User: The target is ribonuclease VapC.

Target sequence: MRGILDTSVVIATDVGPLDGELAISAATLAELHFGVLVARGRATRAERLRRLSLLQRRFDALPVDESVAASYGELAAAVVEAGRQPRARTMDLLIAATAHAHSARLYTRNPADLVGLDDLVEVVQA

Starting minibinder sequence: VSDSYSPSGKILWISEAELPEFMRLLRDLAELMGPNAPNILGPSPEHQRFLLEILAEIGRRRQ

Folding the sequences together gives this model.
């Protein structure tokens, strides 16, 4: 059993035990790098970078490859069909597309944000 | 399974044995971002272009 952690779960401090193997999307890794780059002050940015570098020594994120791109197209079409704008939530949709491409659950703190995708992705509140 | 690791040998799919260290490193990073972490790391149209540029750079480095 495999699950993708969305960014809300990654930054949470109160997440309970999750079964099986877990991964993060390269979209989440990009958000972590953004958090480093926007740090106020050189010392804060250096410390955030140090912590992210420790993580990246052992762990990597699932890439946005051709199969994730295809899944993104399918999910974006579903978002349009529901009357919404896929570009308003591109990073979240790439994370969901990663779960879809890997036949994995998507763990989130905010399942209401993903209403309309339940037929394509198993969304689980964490 | 061999798909649990990147070509460089880093862990892509995190097993139960590896999960405590992964979560500890994430928590340490989230704590450094403080109470603004959800505002910094959430989706935002004004930051989306920059996020996509970072994502593209990550993809280039893997090739």
């Amino acid at each position: 059993m495999r699950g993708i952690l969305d960014t809300s779960v990654v930054i949470a401090t109160d997440v309970g035990p999750l079964d099986g193997e877990l991964a993060i999307s390269a979209a989440t890794l990009a958000e972590l790098h953004f958090g480093v780059l926007v740090a106020r002050g050189r010392a804060t940015r250096a410390e955030r970078l140090r912590r992210l570098s420790l993580l990246q020594r052992r762990f990597d994120a699932l890439p946005v490859d051709e199969s994730v791109a295809a899944s993104y197209g399918e999910l974006a079409a579903a978002v349009v069909e529901a009357g919404r704008q896929p570009r308003a939530r591109t990073m979240d949709l790439l994370i969901a597309a990663t779960a879809h491409a890997h036949s994995a659950r998507l763990y989130t703190r905010n399942p209401a944000d993903l209403v309309g995708l339940d037929d394509l992705v198993e969304v689980v509140q964490a | 399974v061999s798909d649990s690791y990147s070509p460089s040998g880093k862990i892509l799919w995190i097993s139960e044995a590896e999960l405590p260290e992964f979560m500890r490193l994430l928590r340490d990073l989230a704590e450094l971002m403080g109470p603004n972490a959800p505002n910094i790391l959430g989706p935002s149209p004004e930051h989306q272009r920059f996020l996509l540029e970072i994502l593209a750079e990550i993809g280039r480095r893997r090739q």

Expert: Every structure and outcome discussed here comes from computation, and none from measurement.

User: Does Ile40Leu in the binder compromise binding relative to the starting design?

Expert: No, it is predicted to match it. Ile40 rests against the target's Phe34, while leucine meets the target's Val38 instead. Trading one hydrophobic contact for another appears to be an even exchange, and the starting design remains the current lead.

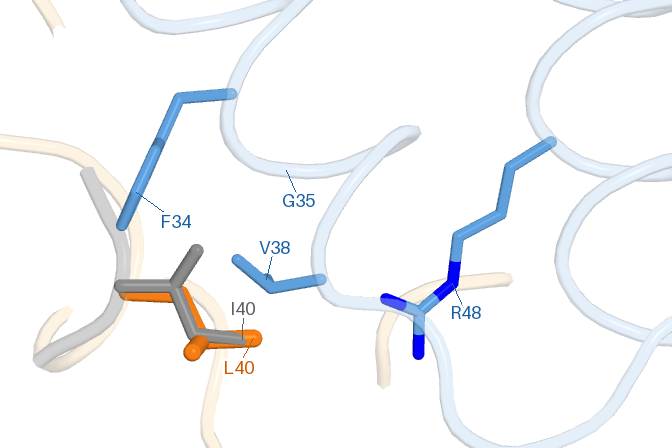
Ile40Leu, with the old side chain in gray, the new one in orange, and target residues Phe34, Gly35, Val38 and Arg48 in blue. In every panel, a dashed line is a polar contact in that particular model; the text goes by what most predictions agree on, which may be fewer bonds.

User: Is the binder worse than the current lead after Gly42Asn?

Expert: No, it is predicted to bind better. This loop glycine has no stable target contact, and asparagine only grazes the target's Arg89. Elsewhere, binder Asn36 gains contact with target Val38 and a hydrogen bond to target Arg48, while some other contacts drop away. The benefit may therefore be indirect, through a change in how the loop sits. This mutant becomes the current lead.

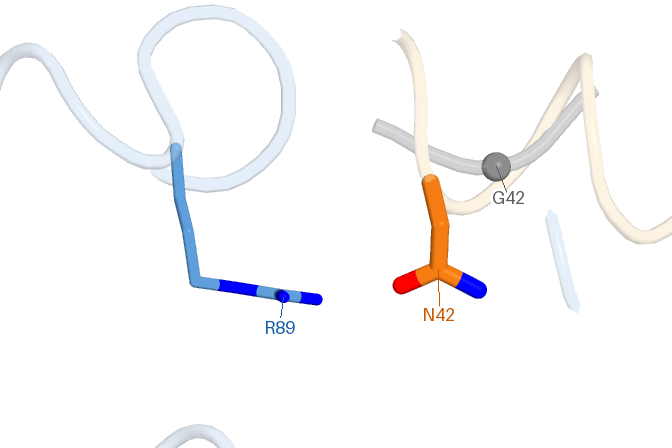
Gly42Asn beside target Arg89.

User: What does Leu41His do to affinity for the target?

Expert: It reduces predicted affinity. Leu41, in the binder's first helix, nestles against target Thr7, Ser8 and Ile11. Histidine gives these up for a hydrogen bond to target Asp92, and binder Asn36 loses its contacts too. The polar bond probably cannot make up for the lost packing, and Leu41 stays.

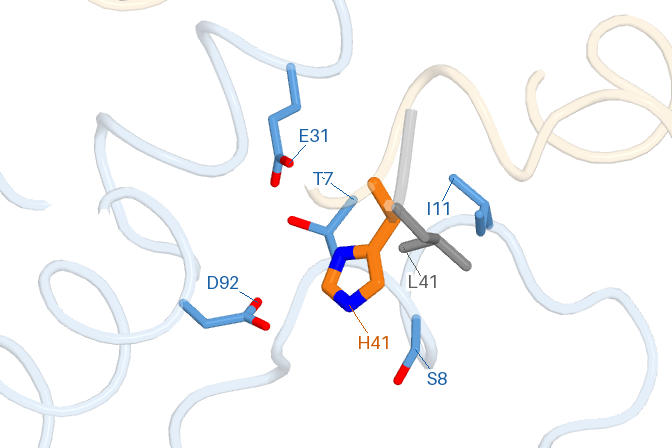
Leu41His among target Thr7, Ser8, Ile11, Glu31 and Asp92.

User: Predict the effect of Glu18Asp on complex formation.

Expert: It is predicted to leave complex formation unaffected. Both acids touch the target's Phe59 from the first helix, and the shorter aspartate adds a salt bridge to target Arg58. That extra pairing brings no evident benefit, so the lead keeps Glu18.

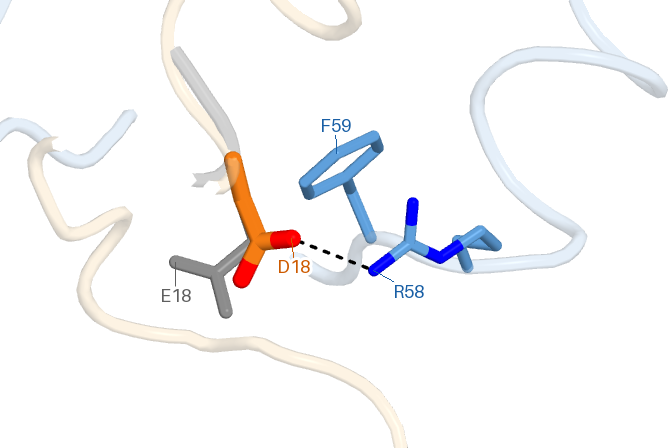
Glu18Asp with target Arg58 and Phe59.

User: Is the Leu41Tyr mutant going to bind the target worse?

Expert: Yes, worse, according to the prediction. Tyrosine hydrogen-bonds to target Asn110 but abandons leucine's contacts with target Thr7, Ser8 and Ile11, and binder Asn36 again disengages. Together with the histidine result, this suggests that the site prefers an aliphatic side chain to a ring with a polar group. The swap is dropped.

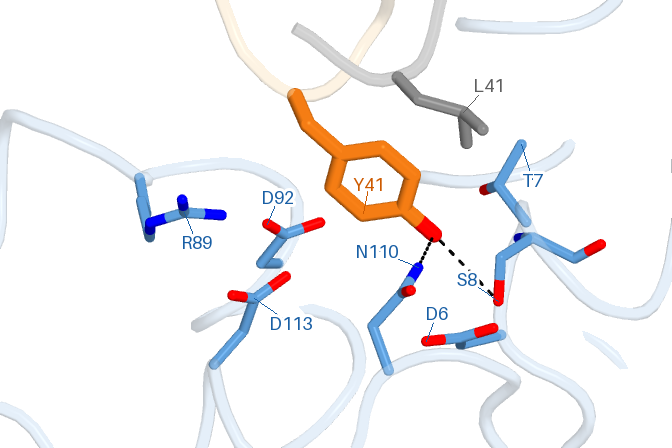
Leu41Tyr amid target residues including Thr7, Ser8, Asp92 and Asn110.

User: Does Leu32Gln compromise binding relative to the current lead?

Expert: No, modelled binding matches the lead's. Like leucine, glutamine in this first-helix position lies against target Glu47, Arg48 and Arg51, and the backbone hydrogen bond to Arg48 survives. Such charged neighbours plausibly accept a polar side chain as readily as a greasy one. Binder Asn36 loses its contacts here as well, so that loss alone is unlikely to explain the results at position 41. The lead is unchanged.

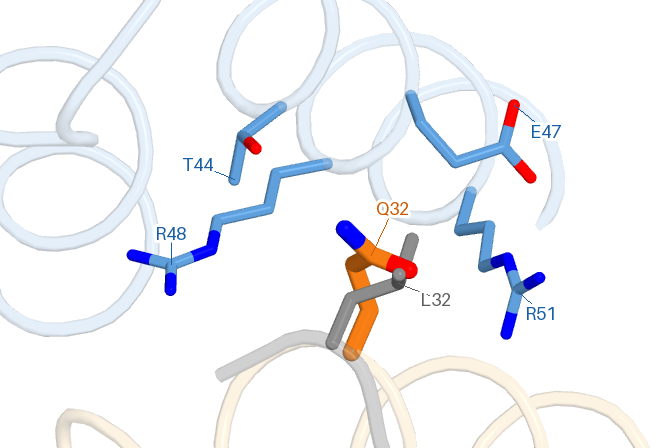
Leu32Gln with target Thr44, Glu47, Arg48 and Arg51.

User: Does Ser6Thr make this a worse binder than the current lead?

Expert: No, it is expected to bind about the same. The loop serine just brushes target Asp60, and threonine, with its extra methyl group, sits more fully against it. The added contact seems to matter little, and Ser6 stays.

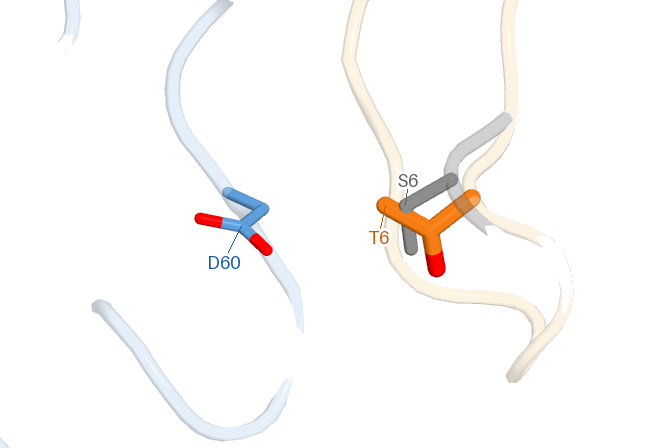
Ser6Thr next to target Asp60.

User: What does Ile58Thr do to affinity?

Expert: It lowers the computed affinity. Ile58, in the binder's second helix, covers target Leu29 and Ala30, whereas threonine holds no lasting contact. It is probably too small and polar for this hydrophobic patch, so the lead retains isoleucine.

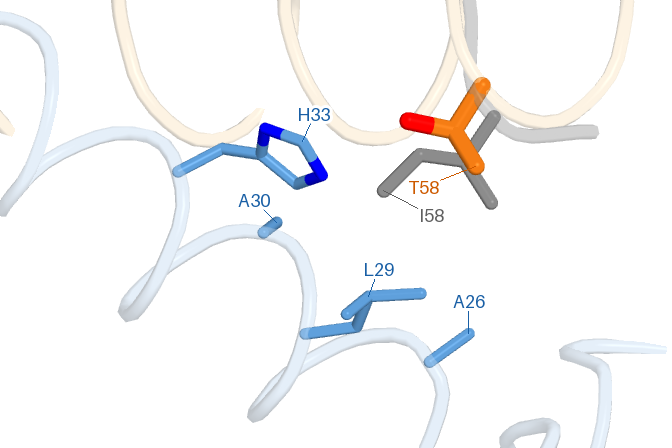
Ile58Thr with target Ala26, Leu29, Ala30 and His33.

User: Predict how Asn36Asp affects complex formation.

Expert: Complex formation is predicted to be favoured. Asn36, in the first helix, touches target Val38 and hydrogen-bonds to target Arg48. Aspartate keeps the Val38 contact, settles against Arg48 and forms a salt bridge with it. Binder Asp28 also gains a salt bridge to target Arg51. A negative charge on a side chain of nearly the same shape likely suits this arginine-rich surface. The swap joins Gly42Asn in the current lead.

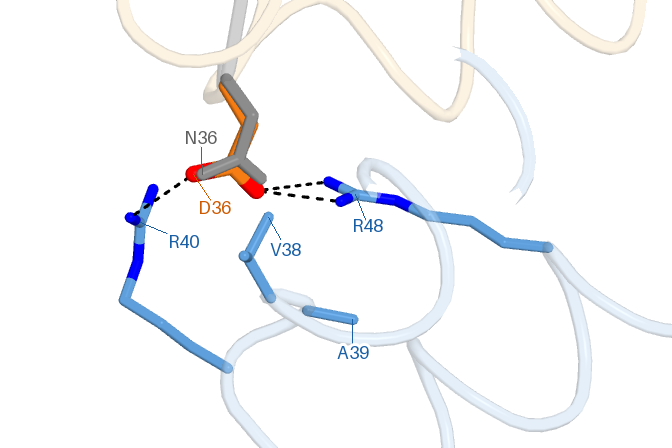
Asn36Asp among target Val38, Ala39, Arg40 and Arg48.

User: Is the Gln48Asp mutant going to bind worse?

Expert: Yes, it is modelled as binding worse. From the second helix, Gln48 hydrogen-bonds to the backbone of target Ala88 and Thr90. Aspartate loses those bonds and only skims target Arg87. A short, charged side chain seems unable to engage this stretch, and Gln48 stays.

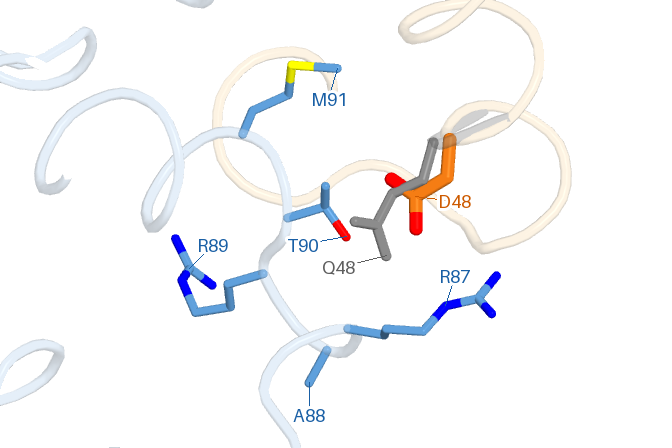
Gln48Asp beside the target segment from Arg87 to Met91.

User: Does Ser4Glu compromise binding relative to the current lead?

Expert: No, the two are predicted to be level. The loop serine makes only glancing contact with target Arg2 and Glu21. Glutamate puts a like charge near Glu21, but a loop may have enough freedom to soften the repulsion. The swap is not carried forward.

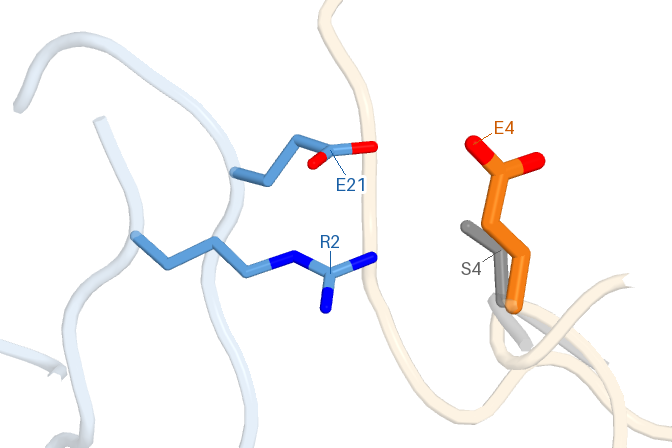
Ser4Glu with target Arg2 and Glu21.

User: Is the binder worse than the current lead after Asp3Met?

Expert: No, predicted binding is about the same. Asp3, in the same loop, forms a salt bridge with target Arg2, while methionine finds no regular partner. Binder Ser2 picks up a hydrogen bond to target His102, which may compensate, or the bridge may contribute little so near the chain's end. The lead keeps Asp3.

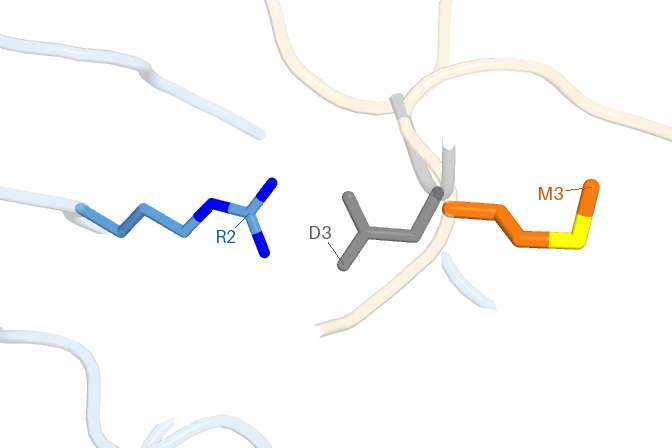
Asp3Met near target Arg2.

User: What does Gln48Leu do to affinity for the target?

Expert: It leaves predicted affinity alone. Leucine cannot make glutamine's hydrogen bonds to the target backbone, but it lies against target Thr90 and Met91. Set beside the aspartate mutant, this suggests that either hydrogen bonding or nonpolar contact will serve, provided the side chain engages the surface. Gln48 remains in the lead.

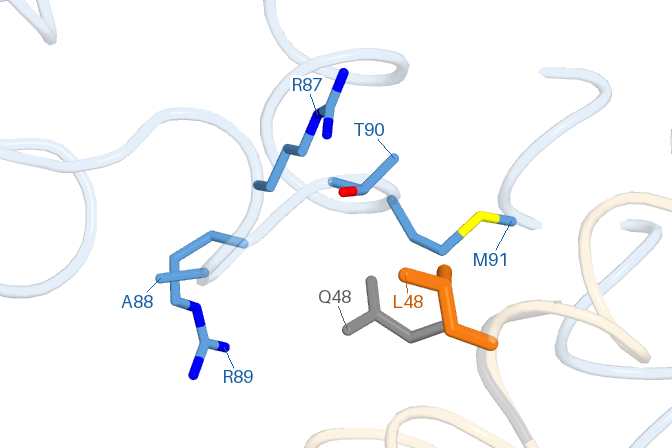
Gln48Leu with target Arg87, Ala88, Arg89, Thr90 and Met91.

User: Predict the effect of Ser15His on complex formation.

Expert: Complex formation is expected to be unaffected. This loop serine hardly reaches target Glu21, and the larger histidine leans on it without forming a salt bridge. The closer contact brings no apparent gain, so the lead stands.

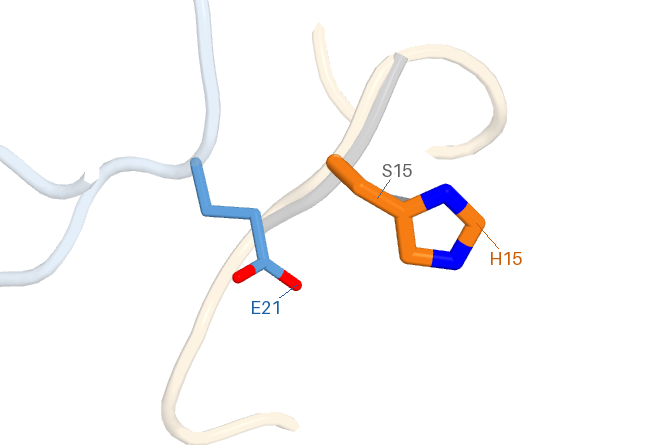
Ser15His beside target Glu21.

User: Is the His47Arg mutant going to bind the target worse?

Expert: Yes, the prediction is for worse binding. Histidine and arginine both meet target Phe34 from the second helix, and the only contact lost is between binder Asp28 and target Arg51. That one also disappears with Ser15His at no cost, so the contacts do not explain this result. His47 stays.

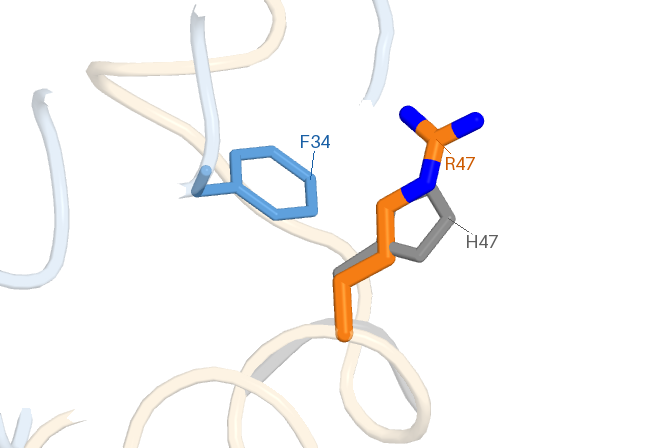
His47Arg next to target Phe34.

User: Does Ala30Tyr compromise binding relative to the current lead?

Expert: Yes, it is predicted to compromise it severely. The binder's Ala30, in the first helix, sits against target Ile11. Tyrosine additionally reaches target Thr7, Val10 and Leu32, but along the same binder helix, Glu18, Asp28 and Leu32 lose their packing with target Phe59, Arg51 and Arg48, respectively. The bulky ring probably shifts the helix out of its close fit. The lead keeps alanine.

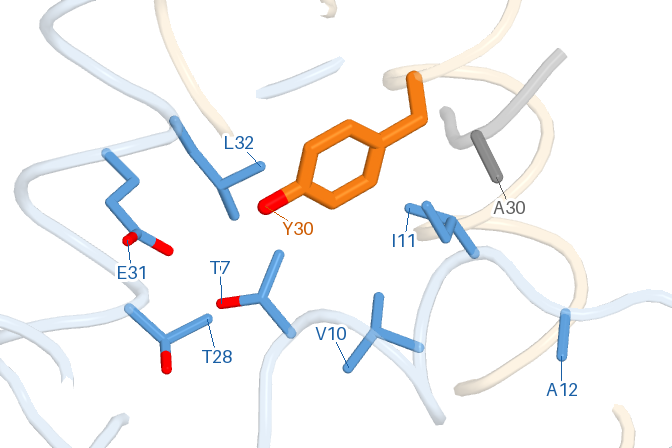
Ala30Tyr amid target residues including Thr7, Val10, Ile11 and Leu32.

User: Does Ile54Ala leave a worse binder than the current lead?

Expert: Yes, it is computed to bind worse. Ile54, in the second helix, spans target Ala30 and Phe34, and alanine keeps neither contact. As at binder position 58, shortening the side chain likely leaves hydrophobic target surface uncovered. Ile54 is retained.

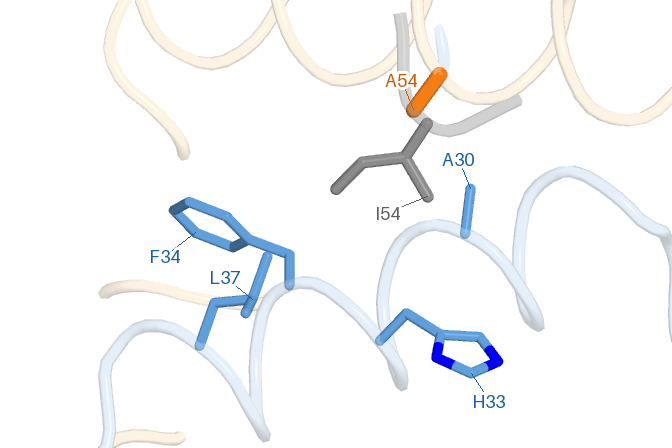
Ile54Ala with target Ala30, His33, Phe34 and Leu37.

User: What does Leu51Ile do to affinity?

Expert: It raises predicted affinity. Leu51, in the second helix, contacts target Glu31, Phe34 and Met91, and isoleucine keeps these while adding target Ala30. Nearby, binder Gln48 exchanges its hydrogen bond to the backbone of target Ala88 for bonds to the Arg87 backbone and the Thr90 side chain. Branching closer to the backbone may fit this surface more snugly. This mutant becomes the current lead.

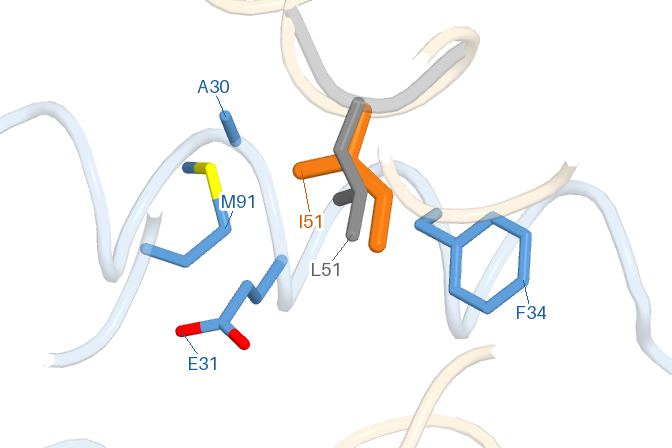
Leu51Ile among target Ala30, Glu31, Phe34 and Met91.

User: Which design is best overall?

Expert: It is the Asn36Asp/Gly42Asn/Leu51Ile mutant, which is predicted to bind far better than the starting design, with a confidently modelled interface.

Its sequence is: VSDSYSPSGKILWISEAELPEFMRLLRDLAELMGPDAPNILNPSPEHQRFILEILAEIGRRRQ

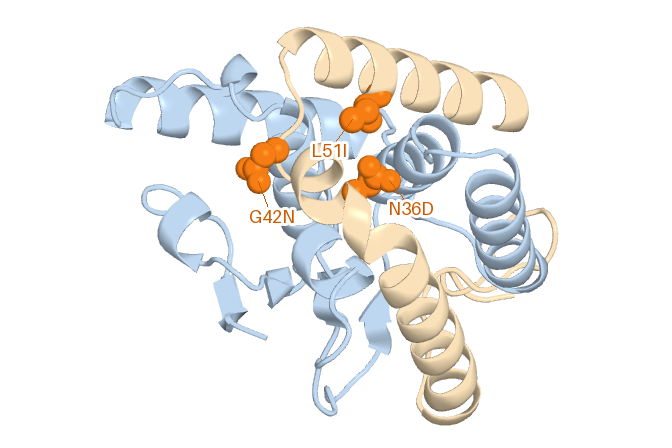
The whole final complex, with the target in pale blue, the binder in pale orange, and the side chains that differ from the start as orange spheres.

User: What does this target want from a binder?

Expert: The predictions favour well-fitted aliphatic side chains against the target's helices. Binder Ile51, Ile54 and Ile58 cover the patch around target Leu29, Ala30 and Phe34. Near target Ile11, the preference is for leucine at binder position 41 and a small residue, alanine, at 30.

Around that core, they favour aspartate at binder position 36, facing target Arg40 and Arg48, asparagine over glycine at 42, and histidine over arginine at 47. Either glutamine or leucine serves at binder position 48. The binder's stretch from Lys10 to Ile14 also makes extensive modelled contact, including backbone hydrogen bonds, and its Phe22 and Leu25 lie against target Leu55 and Phe59, though no swap tests their importance.

The swaps at binder positions 3, 4, 6, 15, 18, 32 and 40 make little predicted difference, even when they add a contact or a salt bridge. The changes to avoid, by these predictions, are smaller side chains at 54 and 58, polar rings at 41, aspartate at 48 and, above all, a bulky residue such as tyrosine at 30.